Reshaping a minibinder against bacterial thioredoxin

The surface this minibinder covers on bacterial thioredoxin is made largely of loops, where a tryptophan, a valine and a methionine offer nonpolar footing. Charged and polar side chains from the loops and neighboring helices lie around them. The binder, 85 residues long, meets this surface with its second and third helices.

Target sequence: MAIQFTDENVNDYIASSRPTLIDCWATWCGPCVRMSPIIDEVAAEFGDKANIGKYNVDEESDLSQQFRIMSIPTILFFKDGKLVDRLAGSQSKATLVDKLNSML

Starting binder: NRRLRRRARRELAFHRERYARLERRFRREERENPDMSEETRNEYQQELWRFRLLLRNLERYLENGSEFTEESIRFIFALAERLRQ

Structure prediction before any mutation:
């Protein structure tokens, strides 16, 4: 199940030993909403191997400020507390899975 | 830093007015142009969101500036400058 990332919890996930995938979205963003089922599928596939979830940029702001997110969808990938990749725009399930597998 | 706080106050006042004008324009166009494309609507919404991000961070900086790194401060003012156009 995809995690609901917030400014209060996201840094704990980023610092964990697991890869973390953060899907930055908002309700008004059509492409973001359409990508949401893909994020859910990836979360189900990886289970406890990765922290996978969604970050609402209208309700939260710290991550957007820190990582200079100025457009959505944006997907951030973290490993060992560090940003290791970022992707702009809609992404396929295959792309997300390949990225996560390379981080295991 | 007293100079940066004065600049933040100026940017806050300036961009509050611009945000209000953009929001009014978007609402008017939604009403008058029912055929507005998803892409156009998304462009309006992203720009409005960029303003909200800027305004929230300017307000936070003025309240608790010591919580901001130099890099964060540079981002705030770069965003402010970008949204001036």
């Amino acid at each position: 199940m995809a995690i609901q990332f917030t400014d209060e919890n996201v840094n704990d996930y980023i610092a964990s030993s697991r890869p973390t995938l953060i899907d930055c979205w908002a309700t008004w963003c059509g492409p973001c909403v359409r990508m949401s089922p893909i994020i859910d599928e990836v979360a189900a596939e990886f289970g406890d191997k990765a922290n996978i979830g969604k970050y609402n940029v209208d309700e939260e702001s710290d991550l957007s400020q820190q990582f200079r997110i100025m457009s959505i969808p944006t997907i951030l990938f973290f490993k060992d507390g560090k940003l290791v990749d970022r992707l702009a725009g809609s992404q396929s399930k295959a792309t997300l899975v390949d990225k996560l597998n390379s981080m295991l | 830093n007293r100079r940066l706080r004065r600049r933040a106050r100026r940017e806050l006042a300036f961009h509050r007015e611009r945000y209000a004008r953009l929001e009014r324009r978007f609402r008017r166009e939604e009403r008058e142009n029912p055929d507005m494309s998803e892409e156009t609507r998304n462009e309006y919404q992203q720009e409005l969101w960029r303003f909200r991000l800027l305004l929230r961070n300017l307000e936070r900086y003025l309240e608790n500036g010591s919580e901001f790194t130099e890099e964060s401060i540079r981002f705030i003012f770069a965003l402010a400058e970008r949204l001036r156009q």

Nothing here rests on a binding experiment; every structure and outcome is predicted. Each trial makes substitutions in the binder and is compared with the baseline, the best design so far.

Would W49F+N57R make the binder better? On helix 2, Trp49 lies against the target's Trp28, Val57, Ile69, Met70 and Ser71 and hydrogen-bonds to the Val57 backbone, while Asn57 touches target Gln65. Probably not; it looks unchanged, and the baseline stays. Phe49 retains the target's Trp28, Val57 and Met70, so a smaller ring may suffice. Arg57 hydrogen-bonds to target Gln65 but approaches the like charge of target Arg68, perhaps offsetting any benefit.

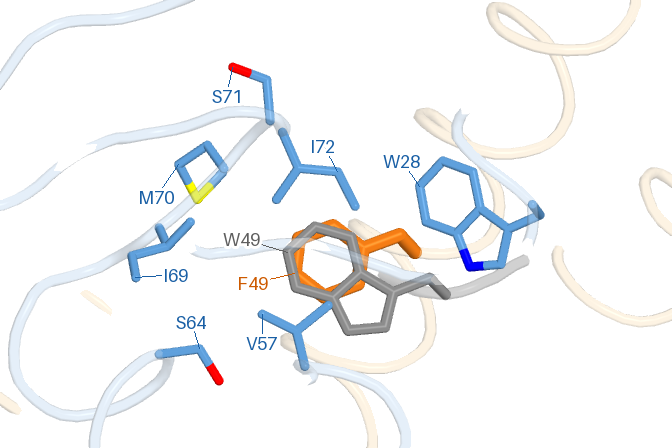
W49F is shown near target Trp28, Val57 and Met70, with the old side chain gray, the new one orange and target residues blue. Each close-up shows one of several predicted models, with close polar atoms joined by dashes; the description keeps to bonds found in a majority of the models.

Would E38Q+R56L tighten or loosen the grip on the target? On helix 2, Glu38 forms a salt bridge with target Arg34, and Arg56 hydrogen-bonds to target Ser61. Loosen it, by prediction. Gln38 only grazes target Trp28, and Leu56 hardly reaches Ser61. Either lost polar contact could be responsible.

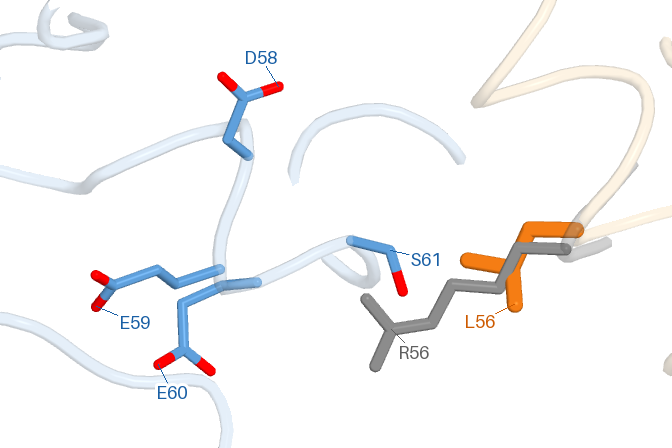
R56L is shown with target Asp58, Glu59, Glu60 and Ser61.

Should R60Y+E71K be considered a gain-of-binding variant? Arg60 on helix 2 bonds to the target's Ser61 and Asp62, while Glu71 on helix 3 pairs with target Arg68. No, it is predicted to lose binding. Tyr60 finds no lasting partner, and Lys71 merely brushes Arg68, whose charge it now shares. Giving up the salt bridges is the likely cost.

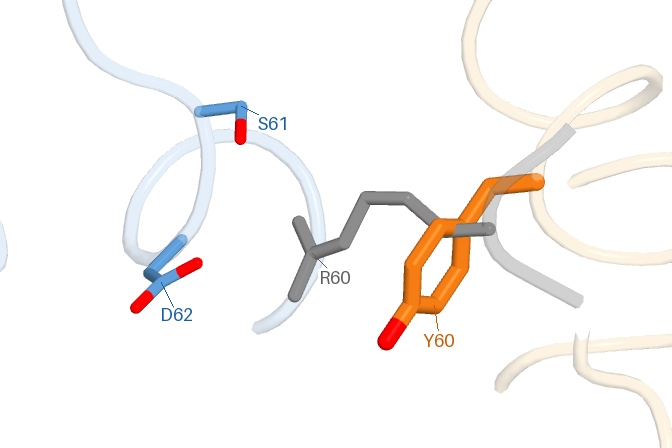
R60Y appears beside target Ser61 and Asp62.

Would W49L+R52H improve the binder? Trp49 spans the target's nonpolar patch, and Arg52, a helical turn away, forms a salt bridge with target Asp58. Probably not; it looks worse. Leu49 rests only on target Ser71, and His52 makes no steady contact. Reduced packing, the missing charge pair or both may explain this.

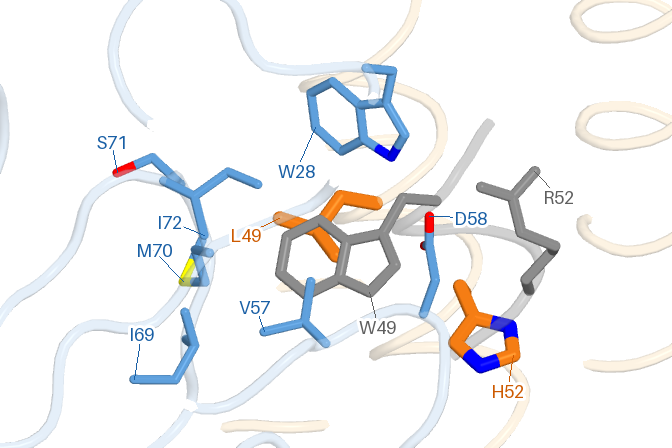
W49L+R52H is shown with target Trp28, Val57, Asp58 and Ser71.

Would N42V+R50W tighten or loosen the grip? On helix 2, Asn42 skims the target's Trp28 and Cys29, and Arg50 hydrogen-bonds to the backbone of target Met70. The predicted grip loosens greatly. Val42 grazes target Pro31, while Trp50 keeps the backbone bond and adds packing against Met70. Binder Arg56 stops leaning on target Ser61, but these contacts do not explain so large a drop.

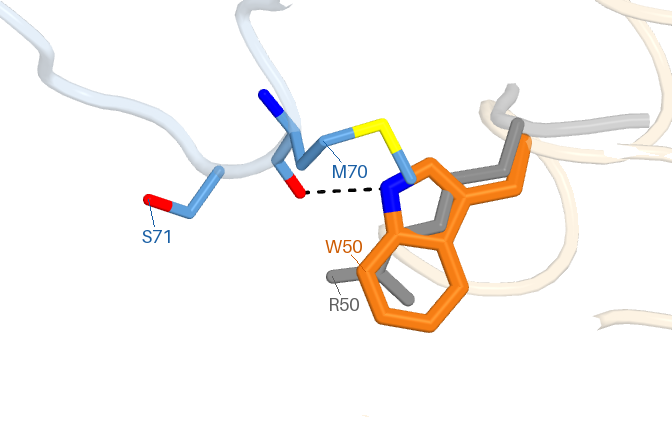
R50W appears beside target Met70 and Ser71.

Does R50L+F75S count as a gain-of-binding variant? Arg50 supplies that backbone bond, and Phe75 on helix 3 covers the target's Gln65, Arg68 and Met70. No, the computed effect is neutral. Leu50 packs against Met70, Ser75 hydrogen-bonds to the Gln65 backbone, and binder Ile76 and Leu79 pick up packing. The new contacts may compensate for the old, and the baseline stays.

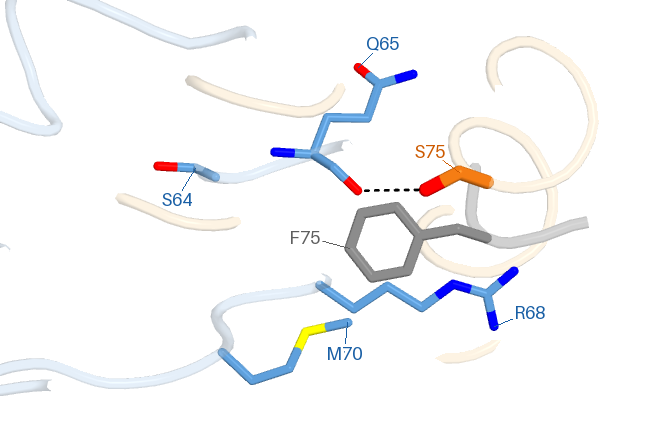
F75S is shown with target Gln65, Arg68 and Met70.

Would N57Q make the binder better, given that Asn57 touches only target Gln65? Probably, yes, and it enters the baseline. Gln57 keeps that contact and adds a hydrogen bond to target Ser61. An extra methylene plausibly extends the amide's reach without the charge that arginine brings.

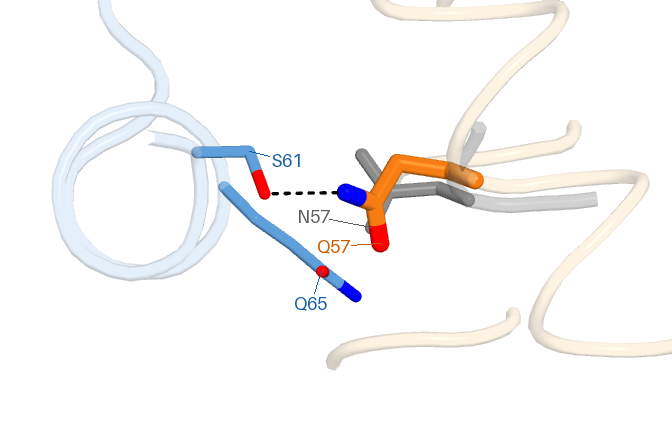
N57Q appears with target Ser61 and Gln65.

Would R82Y tighten or loosen the hold where Arg82, on helix 3, rests against target Met70? Neither, the prediction suggests, so the baseline keeps arginine. Tyr82 lies against the same methionine, which seems to accept a ring as readily as arginine's hydrocarbon stem.

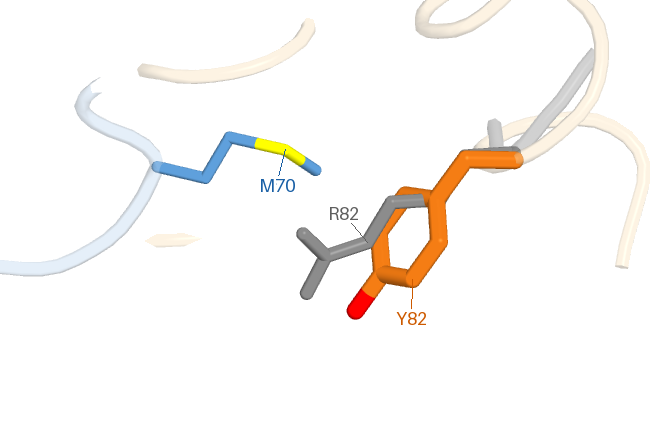
R82Y is shown beside target Met70.

Should R2E+R56K be considered a gain-of-binding variant? Arg2 on helix 1 has no stable target contact, while Arg56 now touches target Ser61 and hydrogen-bonds to the backbone of target Asp58. No, predicted binding is about the same, and neither substitution is kept. Glu2 remains unengaged, and Lys56 retains only the Ser61 packing, suggesting that the backbone bond is dispensable.

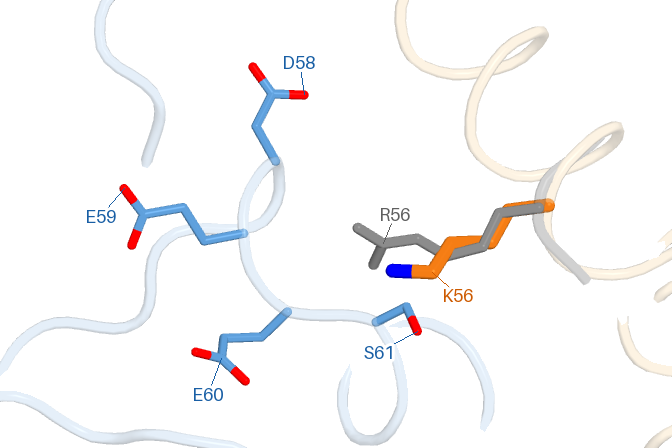
R56K appears alongside target Asp58 through Ser61.

Would R74E+A78M make the binder better? Neither Arg74 nor Ala78, both on helix 3, steadily touches the target. Probably, yes, and both substitutions join the baseline. Glu74 forms a salt bridge with target Arg68, and Met78 reaches target Met70. Complementary charge and added nonpolar contact could each help, though their shares cannot be separated.

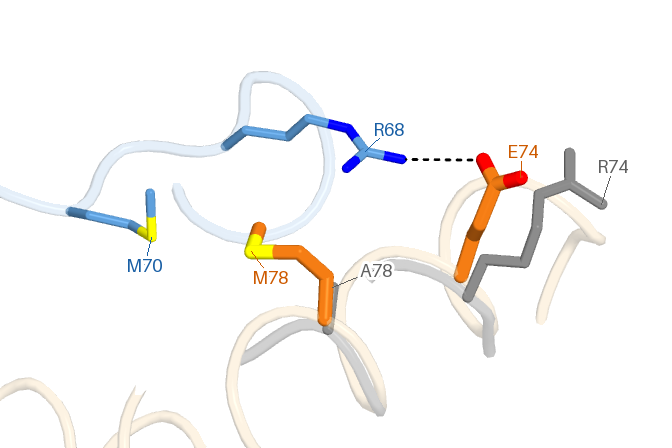
R74E+A78M is shown with target Arg68 and Met70.

Would R60K tighten or loosen the grip where Arg60 bonds to the target's Ser61 and Asp62? Neither is expected, and arginine stays. Lys60 preserves both the hydrogen bond and the salt bridge, so either long, positive side chain appears to serve. Binder Met78 loses its contact with target Met70 at no evident cost.

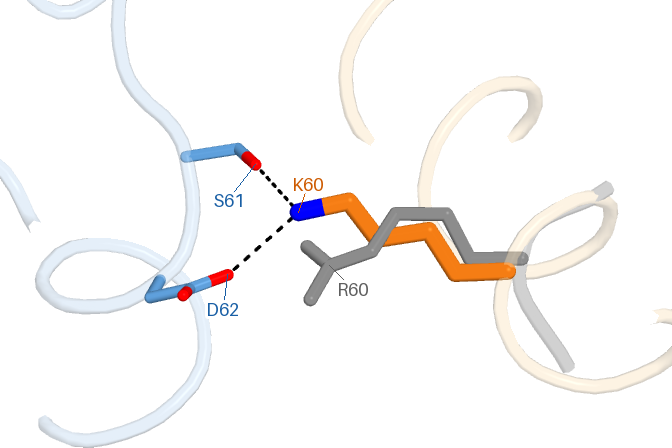
R60K appears beside target Ser61 and Asp62.

Is W49Y+R82Y a gain-of-binding variant? Trp49 fills the nonpolar patch and bonds to the backbone of target Val57, while Arg82 touches target Met70. Yes, it is predicted to gain binding, and it becomes the baseline. Tyr49 packs against the target's Trp28, Val57 and Met70 and hydrogen-bonds to the backbone of target Ile69; Tyr82 stays on Met70. Because R82Y alone is neutral on an earlier baseline, Tyr49 is the likelier contributor, perhaps by combining a ring with a well-placed hydroxyl.

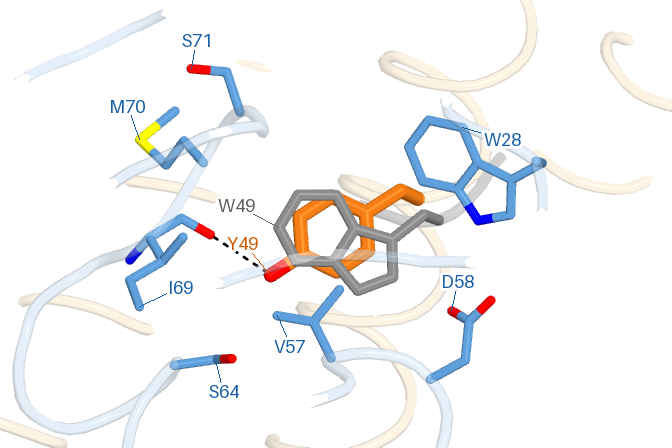
W49Y is shown with target Trp28, Val57, Ile69 and Met70.

Would R50A+E74Q improve the binder? Arg50 now both bonds to and packs against target Met70, and Glu74 pairs with target Arg68. Probably not; it looks far worse. Ala50 scarcely reaches Met70, Gln74 has no steady partner, and binder Tyr82 also leaves Met70. Disturbing both neighboring anchors at once may account for the size of the loss.

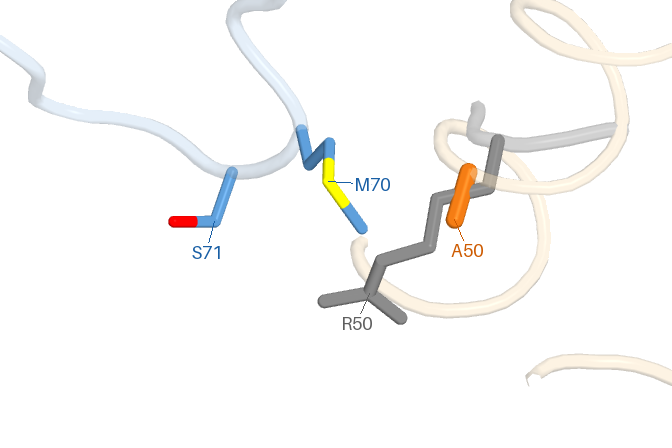
R50A appears beside target Met70 and Ser71.

Would Q45F tighten or loosen the grip where Gln45, on helix 2, lies against target Trp28? Loosen it, according to the prediction. Phe45 still touches Trp28, while binder Glu74 loses its salt bridge with target Arg68. That indirect change may matter, but the local contacts offer no explanation.

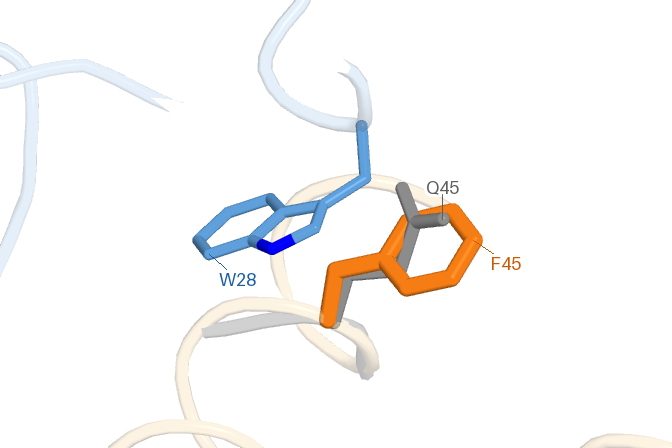
Q45F is shown beside target Trp28.

Should Y49I be considered a gain-of-binding variant? Tyr49 holds the target's Trp28, Val57, Met70 and Ile69 backbone. No, predicted binding falls sharply. The binder shifts, placing Ile49 against the target's Trp28, Cys29 and Ile72. Binder Gln45 and Gln46 come off Trp28, and binder Glu38 parts from target Arg34. A short, branched side chain apparently cannot seat the helix as a ring does.

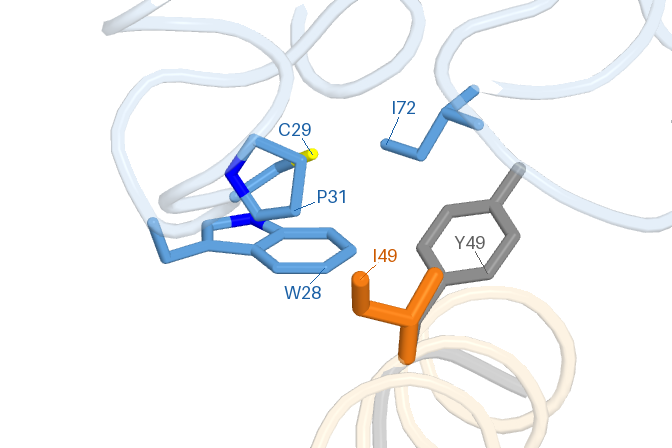
Y49I is shown with target Trp28, Cys29, Pro31 and Ile72, with the old binder laid onto the new pose.

Would R60H+F75Q make the binder better? Arg60 bonds to the target's Ser61 and Asp62, and Phe75 covers the target's Arg68 and Met70. Probably not; it looks worse. His60 only brushes target Gln65, and Gln75 keeps Arg68 but leaves Met70. The lost salt bridge is a plausible cause, consistent with the other trials at binder position 60, though neither substitution is tested alone.

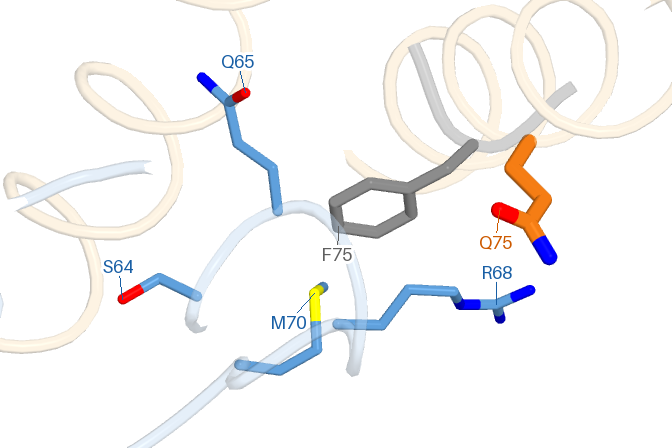
F75Q appears with target Gln65, Arg68 and Met70.

The best design carries W49Y+N57Q+R74E+A78M+R82Y. It is predicted to be far better than the start, and its interface is modelled with confidence.

Final binder: NRRLRRRARRELAFHRERYARLERRFRREERENPDMSEETRNEYQQELYRFRLLLRQLERYLENGSEFTEESIEFIFMLAEYLRQ

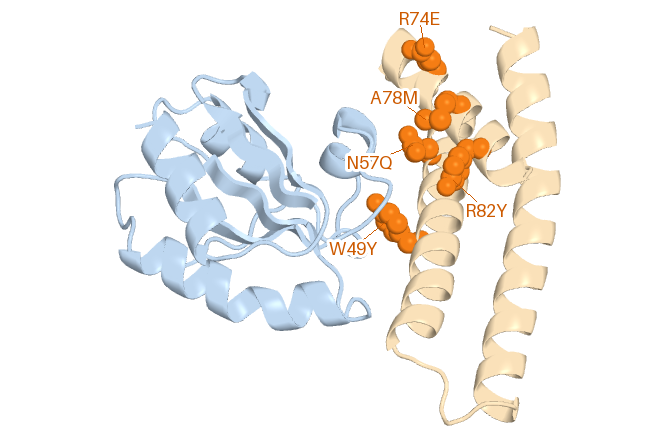
The final complex shows the target in pale blue, the binder in pale orange and the substituted side chains as orange spheres.

The predictions favor an aromatic residue at binder position 49, preferably tyrosine, to cover the target's Trp28, Val57 and Met70 and bond to its backbone. Along the same helix, they favor glutamines at 45 and 46 against target Trp28, glutamine at 57 against target Gln65, and a side chain at 50 that reaches target Met70, as arginine does. Binder Phe75, Leu79 and Tyr82 also gather around that methionine, whereas the contact from binder Met78 does not persist.

Around this center, the favored designs match the target's charges: binder Glu38 to target Arg34, binder Arg52 to target Asp58, arginine or lysine at binder position 60 to target Asp62, and binder Glu71 and Glu74 near target Arg68. Arginine or lysine also suits binder position 56, beside target Ser61. The predictions argue against isoleucine at 49, phenylalanine at 45 and the pair N42V+R50W. On the less direct evidence of paired substitutions, they also discourage leucine at 49, alanine at 50, and removing or reversing the complementary charges.